# Side-chain edits at the interface of a nanobody and a post-transcriptional regulator

A helical tryptophan marks the site studied here, on a post-transcriptional regulator from the Terrabacteria group. The binder was a nanobody, numbered sequentially along its chain. All structures came from modelling, and all effects on binding were predicted from those models, not measured.

Target sequence: MDFEFSSKEELYQRVKPALRAKAMELKRLGYSHIKENDVWNYLIETKWCKAHDLMLSDIVNDILRANNEKIDMYLKEKLNGDRTQYFDKNLEIL

Starting nanobody: QVQLVESGGGLVQVGGSLRLSCVVSGSIPGILSIGWYRQAPGKRREMVADIFLSAVRFYAGSVKGRFTISRDNAKKTSYLQMNNVKPEDTGVYYCRLASYGDYWGQGTQVTVSS

In silico complex, binder last:
Amino acid sequence: MDFEFSSKEELYQRVKPALRAKAMELKRLGYSHIKENDVWNYLIETKWCKAHDLMLSDIVNDILRANNEKIDMYLKEKLNGDRTQYFDKNLEIL
Amino acid sequence: QVQLVESGGGLVQVGGSLRLSCVVSGSIPGILSIGWYRQAPGKRREMVADIFLSAVRFYAGSVKGRFTISRDNAKKTSYLQMNNVKPEDTGVYYCRLASYGDYWGQGTQVTVSS
Repeated sequence: MDFEFSSKEELYQRVKPALRAKAMELKRLGYSHIKENDVWNYLIETKWCKAHDLMLSDIVNDILRANNEKIDMYLKEKLNGDRTQYFDKNLEIL
Repeated sequence: QVQLVESGGGLVQVGGSLRLSCVVSGSIPGILSIGWYRQAPGKRREMVADIFLSAVRFYAGSVKGRFTISRDNAKKTSYLQMNNVKPEDTGVYYCRLASYGDYWGQGTQVTVSS
């Protein structure tokens, strides 16, 4: 099912409740340094850019079910500069 | 090596229709978006339509309801169907593929005449 939006910000508002819920889970489990945009960027770069036929429900489920340790590893690699091939210019939704 | 080749540009009368095509060749490890941008003389290049994450579509407000973006994954082709064109739609239309970097086509001229 394709969705039409005027901007990436509009898409973000549609999925924001899921991102907020995930961020609260991360904080509760000791990952308070991982923010909503980190979850979003992790999923785009590691999964969604390679996906086909994504639906909004897939996006929501992926946010809620994302592996916390893998997100933490992704963020550490990005902050340490161990990976230089990021979609930095194209991940500016949040 | 990634190449984007646009086609379908030309002269079209006000209220008419035109279909632009963008064929992507080469190998890319991942695609964030594929879409269409346009530039009129003396103006900045602006987004017209974009398919984000293989499913989510964005349209500029000035073209919403008149233009339709689509993608044929088997043919590695993106289409821009332009209906009810206006003089303001005149410009060079560029195909853009966003991945780890930005890739652009050469552009195809669209001229809307009275």

Initially, the nanobody's CDR2 placed L53 against that tryptophan, target W48, and F52 against target K8, L11 and I93. Binder residues 57 and 59 paired with the backbone of target F3 and F5. CDR1 reached target C49, and CDR3 met the loop around target F87. Each step edited the best design so far and was compared with it.

## Step 1: F52I and L53F

F52I with L53F, in CDR2, was predicted to weaken binding. The edits removed a ring from target K8 and L11 and introduced one beside target W48. No reliable pose emerged, suggesting that hydrophobicity alone was insufficient and shape mattered.

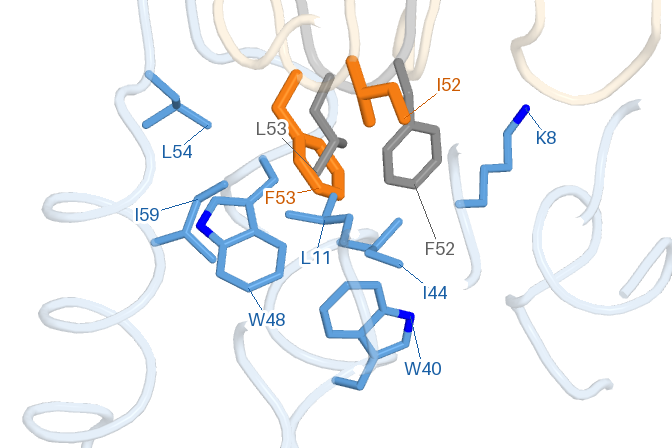
F52I and L53F near target K8, L11 and W48, with old side chains gray, new ones orange and target residues blue. In every panel, a dashed line is a polar contact in that particular model; the discussion ignores those that don't recur across predictions.

## Step 2: S99N and Y100H

The CDR3 edits S99N and Y100H ranked worse. Binder Y100 had rested on target Q85, Y86 and F87, while S99 hydrogen-bonded through its backbone to target N90. Histidine may cover that aromatic loop less well, although the variant could not be placed with confidence.

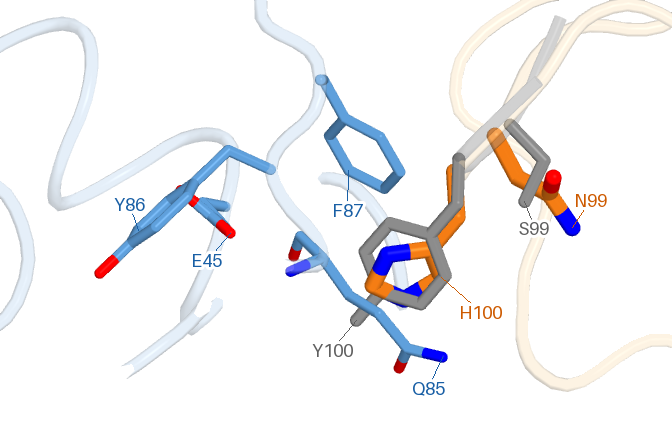
S99N and Y100H, overlaid on the earlier pose, near target E45, Q85, Y86 and F87.

## Step 3: G30I and V56E

Combining G30I in CDR1 with V56E in CDR2 was expected to reduce affinity. Binder G30 had only grazed target C49, whereas V56 lay against target F5 and L11. The pose became uncertain, plausibly because a carboxylate is costly to bury among nonpolar residues.

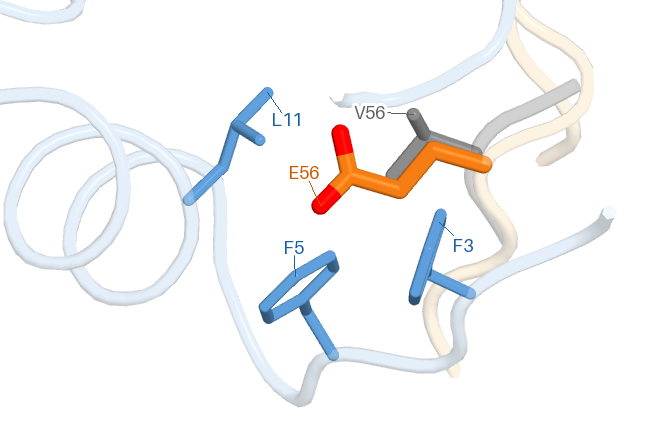
V56E, overlaid on the earlier pose, near target F3, F5 and L11.

## Step 4: F52D, S54T, S99E and D102L

Together, F52D, S54T, S99E and D102L were predicted to diminish binding. They altered the binder's contacts with target L11, A51 and N90, and left no dependable pose. Replacing the F52 ring with a charge beside target L11 was a likely, but unisolated, cause.

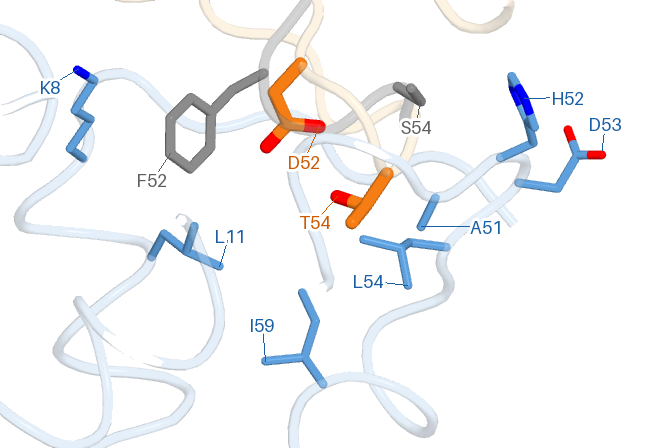
F52D and S54T, overlaid on the earlier pose, near target K8, L11 and A51.

## Step 5: R57L and R96Y

R57L with R96Y ranked about the same and was not retained. Binder L57 gave up the salt bridge to target D2 but kept the backbone bonds to F3 and F5, so the bridge appeared dispensable. In CDR3, position 96 lost only a marginal contact with target N90.

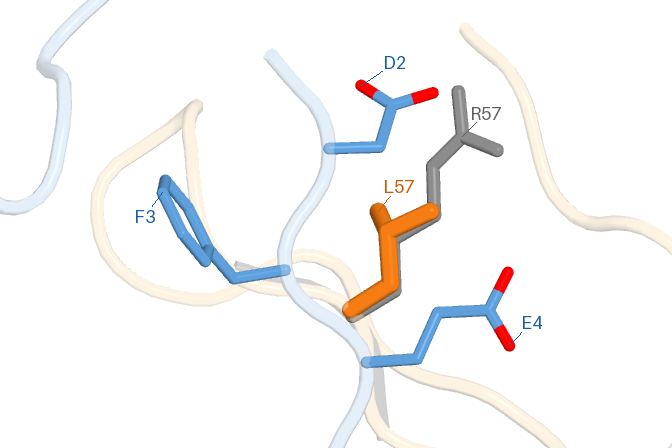
R57L beside target D2, F3 and E4.

## Step 6: I31F and S54K

The pair I31F and S54K was predicted to weaken binding. Binder I31 and S54 had hydrogen-bonded to the backbone of target C49 and A51, respectively. Both replacements were bulkier, but without a credible pose the loss remained unexplained.

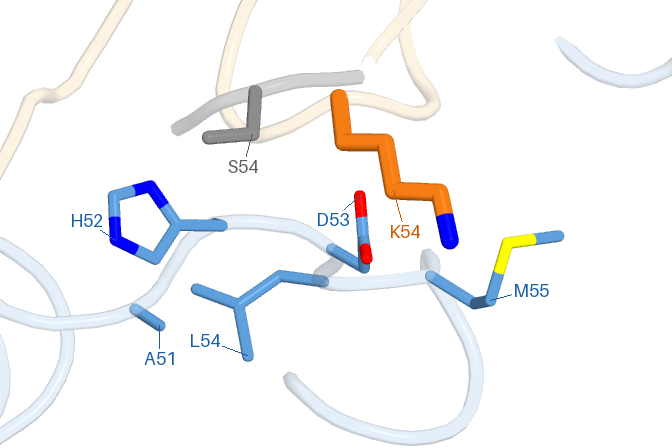
S54K near target A51, H52, D53 and L54.

## Step 7: L53R and Y100L

L53R and Y100L were expected to reduce affinity. One put a charge where binder L53 had met target W48, and the other removed the ring lying on target Y86 and F87. Either could have disrupted packing, and the model settled on no convincing arrangement.

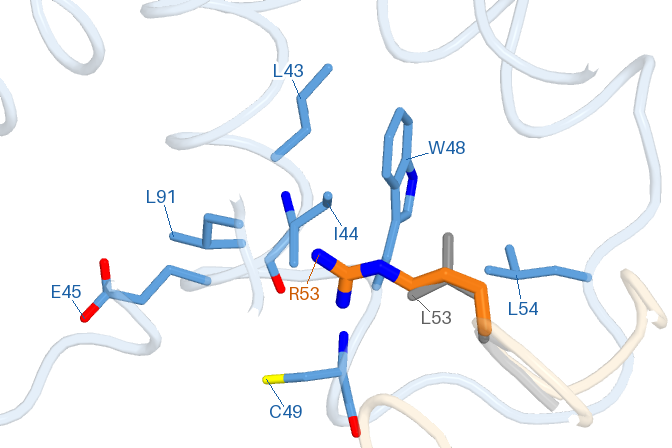
L53R, overlaid on the earlier pose, near target I44, W48 and L54.

## Step 8: I31L, L53Y, F58L and G101H

A variant carrying I31L, L53Y, F58L and G101H ranked worse. These edits, spanning all three CDRs, disturbed the binder's packing on target W48 and on F5, S7 and K8. The pose was too uncertain to separate their effects.

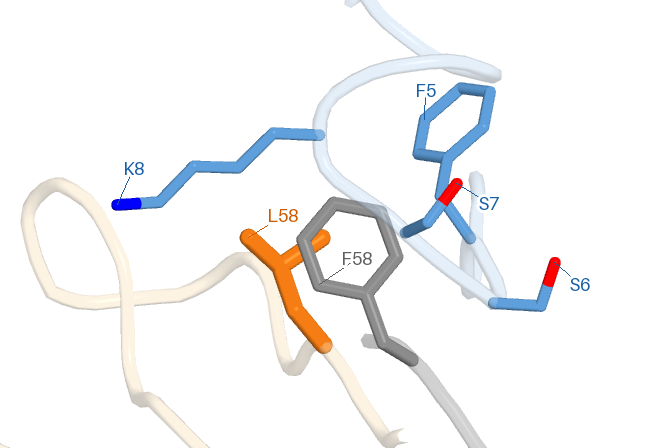
F58L beside target F5, S6, S7 and K8.

## Step 9: S54N, A55S, V56I and F58M

The CDR2 edits S54N, A55S, V56I and F58M were predicted to boost binding greatly. Binder N54 bonded to the backbone of target C49 as well as A51, and S55 added bonds to the backbone of target D53 and L54. Binder I56 exchanged target L11 for F3 while staying on F5, and the flexible M58 reached L11 without losing the phenylalanine's partners. Better hydrogen bonding and packing may both have contributed, and all four edits were carried forward.

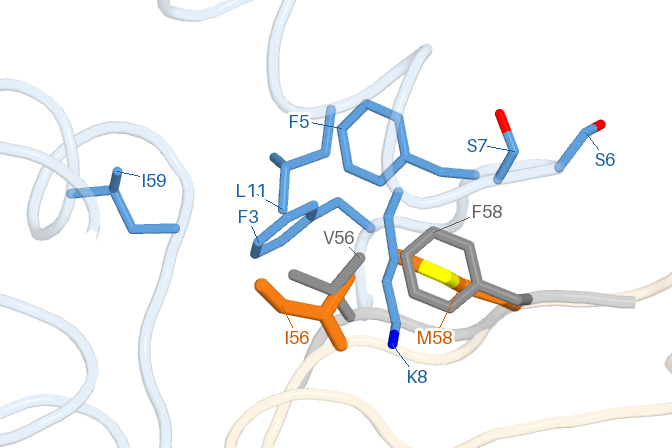
V56I and F58M near target F3, F5, K8 and L11.

## Step 10: L32Q, M58S, Y59L and S99N

With L32Q, M58S, Y59L and S99N, the design ranked far worse and lacked a reliable pose. Serine was probably too short to replace binder M58 across target F5, K8 and L11. The binder also lost the L32 side chain from target L91 and the Y59 ring from target E4, so the cause was not isolated.

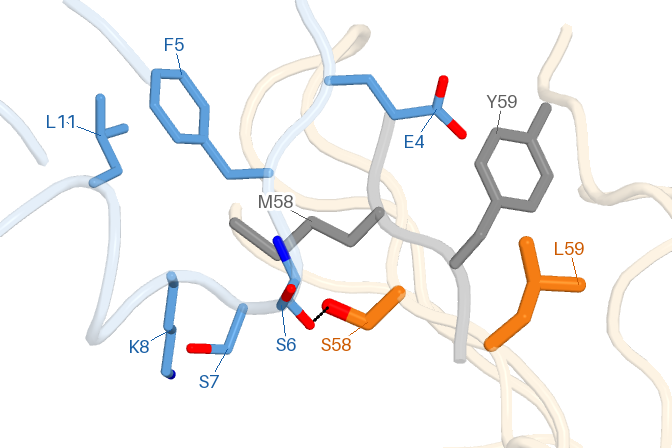
M58S and Y59L near target E4, F5, K8 and L11.

## Step 11: P29D and L32V

In CDR1, P29D and L32V were expected to enhance affinity. Binder D29 formed a salt bridge with target K50, which proline had scarcely reached. V32 contacted target I44 and F87 as well as L91, and binder S33 gained a hydrogen bond to target K8. The shorter side chain may have let the loop sit closer. Both edits were kept.

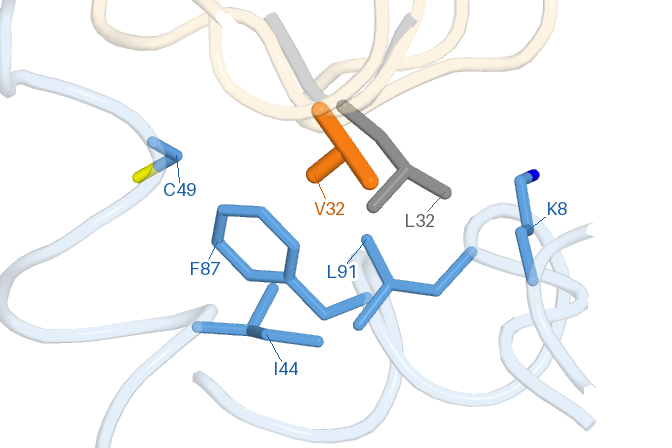
L32V near target I44, F87 and L91.

## Step 12: I56K and A98T

I56K with A98T was predicted to diminish binding sharply, and no trustworthy pose resulted. Binder A98, in CDR3, had made no stable contact, whereas I56 had lain on target F3 and F5. Taken with V56E, this suggested that the patch disfavored charge of either sign.

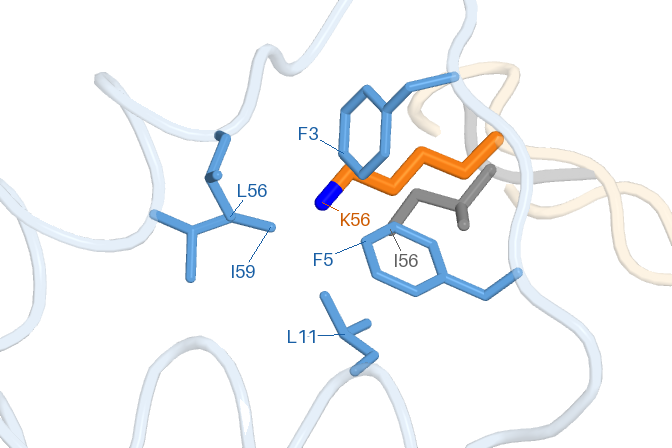
I56K, overlaid on the earlier pose, near target F3, F5 and L11.

## Step 13: G30I and N54R

G30I and N54R left predicted binding essentially unchanged and were not adopted. Binder I30 gained packing on target C49 and F87. R54 lay along target C49 and K50, keeping the bond to A51 but not that to C49. The binder's D29 salt bridge and S33 hydrogen bond also disappeared, so gains and losses may have cancelled.

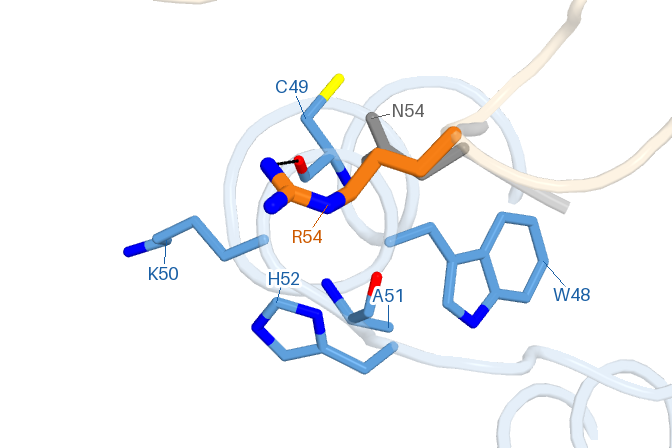
N54R beside target C49, K50 and A51.

## Step 14: D29P and N54R

Pairing D29P with N54R ranked far worse. Binder P29 could not form the salt bridge with target K50, and R54 bonded to target C49 and rested on H52 but lost A51. Since that bridge was also absent in step 13, its loss alone seemed insufficient, and I30 may have compensated there.

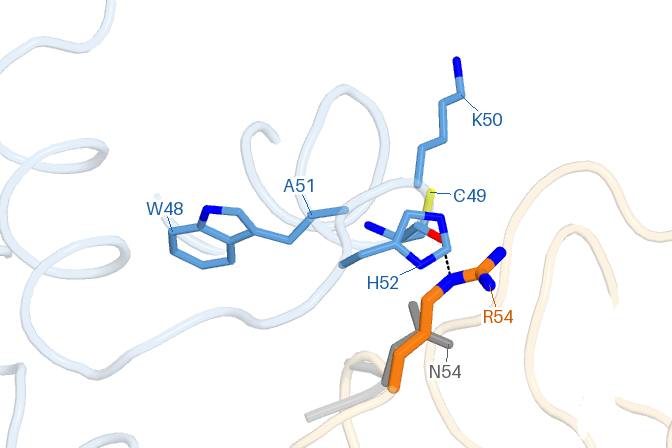
N54R among target C49, K50, A51 and H52.

## Step 15: G30I and A98E

G30I with A98E was predicted to strengthen binding. Where alanine had no lasting partner, binder E98 formed salt bridges with target K8 and K89. Binder I30 packed on target C49, and Y100 gained a hydrogen bond to target E45. These gains apparently outweighed the loss of the D29 salt bridge and of binder I31's backbone bond to target C49. Both edits were carried forward.

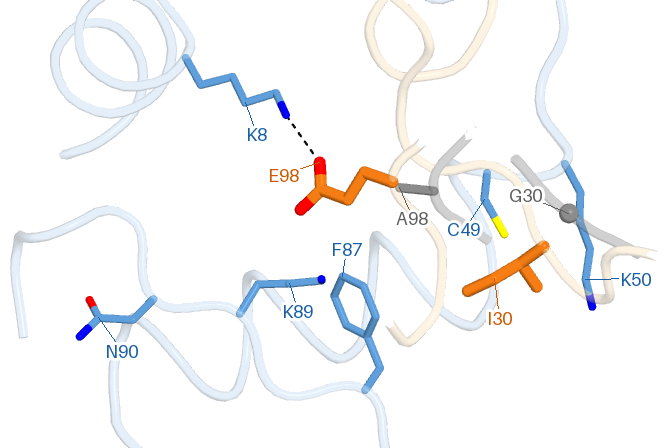
G30I and A98E near target K8, C49 and K89.

## Step 16: D50Q, F52V, L53V and I56L

The CDR2 edits D50Q, F52V, L53V and I56L were expected to reduce affinity substantially. Binder F52 had covered target K8, L11 and W40, and L53 had met target I44, W48 and L54. Valines probably underfilled this surface, though the uncertain pose and accompanying edits left that unresolved.

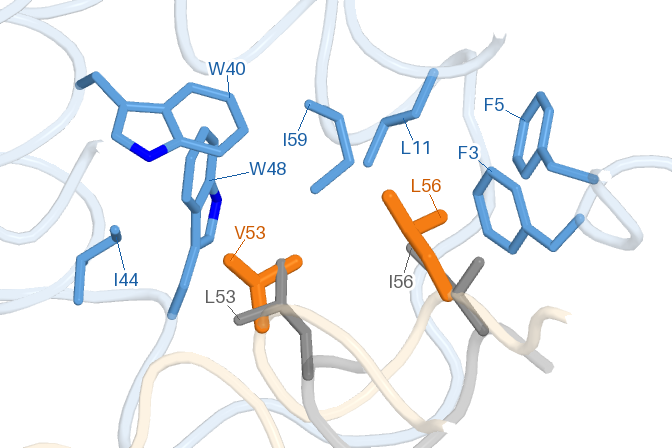
L53V and I56L near target F5, W40, I44 and W48.

## Step 17: V32I, N54V, R57K and M58F

V32I, N54V, R57K and M58F together ranked far worse. Binder I32 lost firm packing on target I44 and F87, V54 lacked the bonds to target C49 and A51, and K57 no longer paired with target F3 and F5. F58 retained methionine's partners, so the other losses offered the likelier explanation.

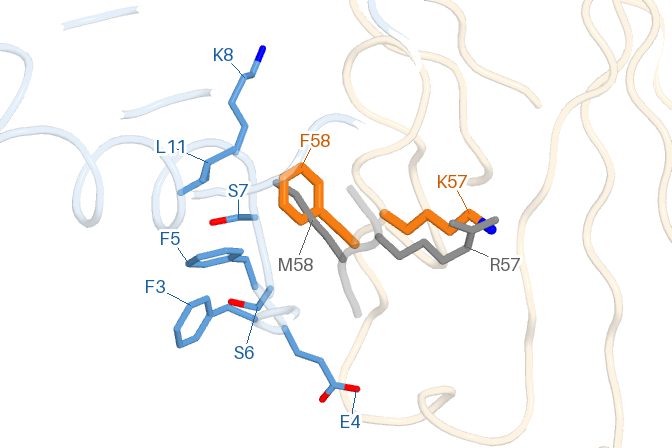
R57K and M58F along target F3 to K8 and near L11.

## Step 18: L53M and E98S

A large drop in binding was predicted for L53M with E98S. Binder M53 kept target I44 and W48 but lost L54. S98 hydrogen-bonded to target E92, seemingly a poor substitute for the salt bridges to K8 and K89. The binder's N54 and R57 also lost bonds to target C49 and F3, respectively.

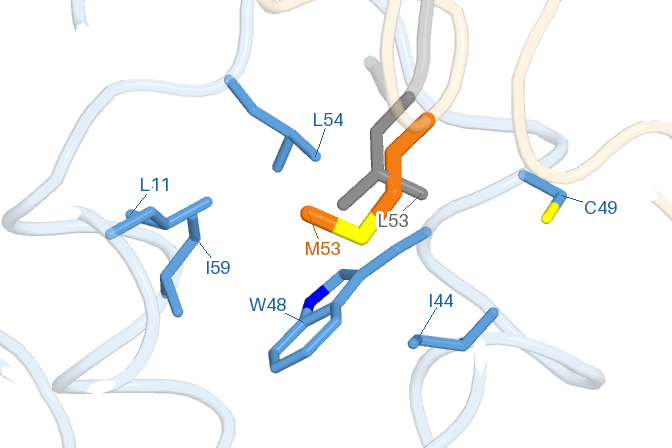
L53M near target I44, W48 and L54.

## Step 19: L53F and R57Y

L53F and R57Y were predicted to weaken binding greatly. Binder Y57 preserved the backbone pairing, and F53 reached further, to target W40 and I59. However, binder F52 lost target L11 and W40, and N54 lost its bond to target C49. The larger ring may have displaced its neighbors.

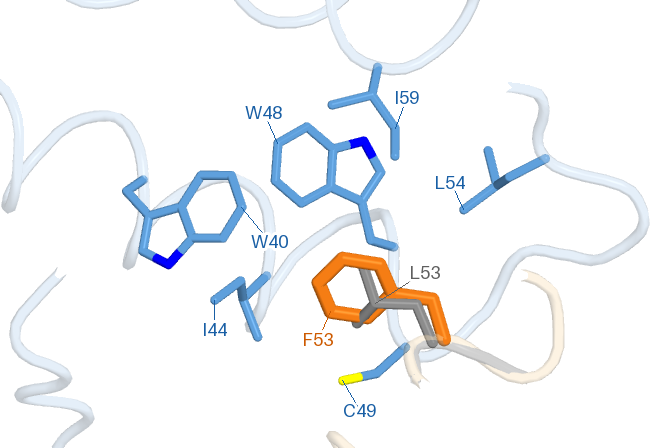
L53F near target W40, I44, W48 and I59.

## The final design and the target's preferences

The best design overall came from step 15 and ranked far better than the start, with a confidently modelled interface. It carried P29D, G30I, L32V, S54N, A55S, V56I, F58M and A98E.

Final nanobody: QVQLVESGGGLVQVGGSLRLSCVVSGSIDIIVSIGWYRQAPGKRREMVADIFLNSIRMYAGSVKGRFTISRDNAKKTSYLQMNNVKPEDTGVYYCRLESYGDYWGQGTQVTVSS

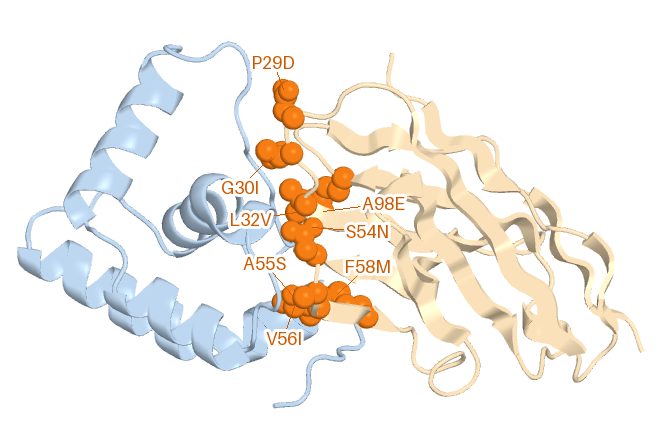
The final complex, with the target pale blue, the binder pale orange and side chains that differ from the start as orange spheres.

Because edits came in groups, individual preferences remain inferences. The predictions favor a hydrophobic CDR2 core, with binder F52 on target L11 and W40, L53 on target I44 and W48, I56 on target F5, and M58 reaching target L11. They favor small polar residues at binder 54 and 55 for bonding to the target backbone, and intact backbone pairing at binder 57 and 59. Around this core, they favor binder I30 against target C49, a compact V32 on target I44 and F87, an acidic residue at 98 for target K8 and K89, and Y100 on the target's aromatic loop.

They disfavor charge at binder 52, 53 or 56, shrinking F52 or M58, replacing Y100, and adding bulk at 53, where extra contacts came with losses nearby.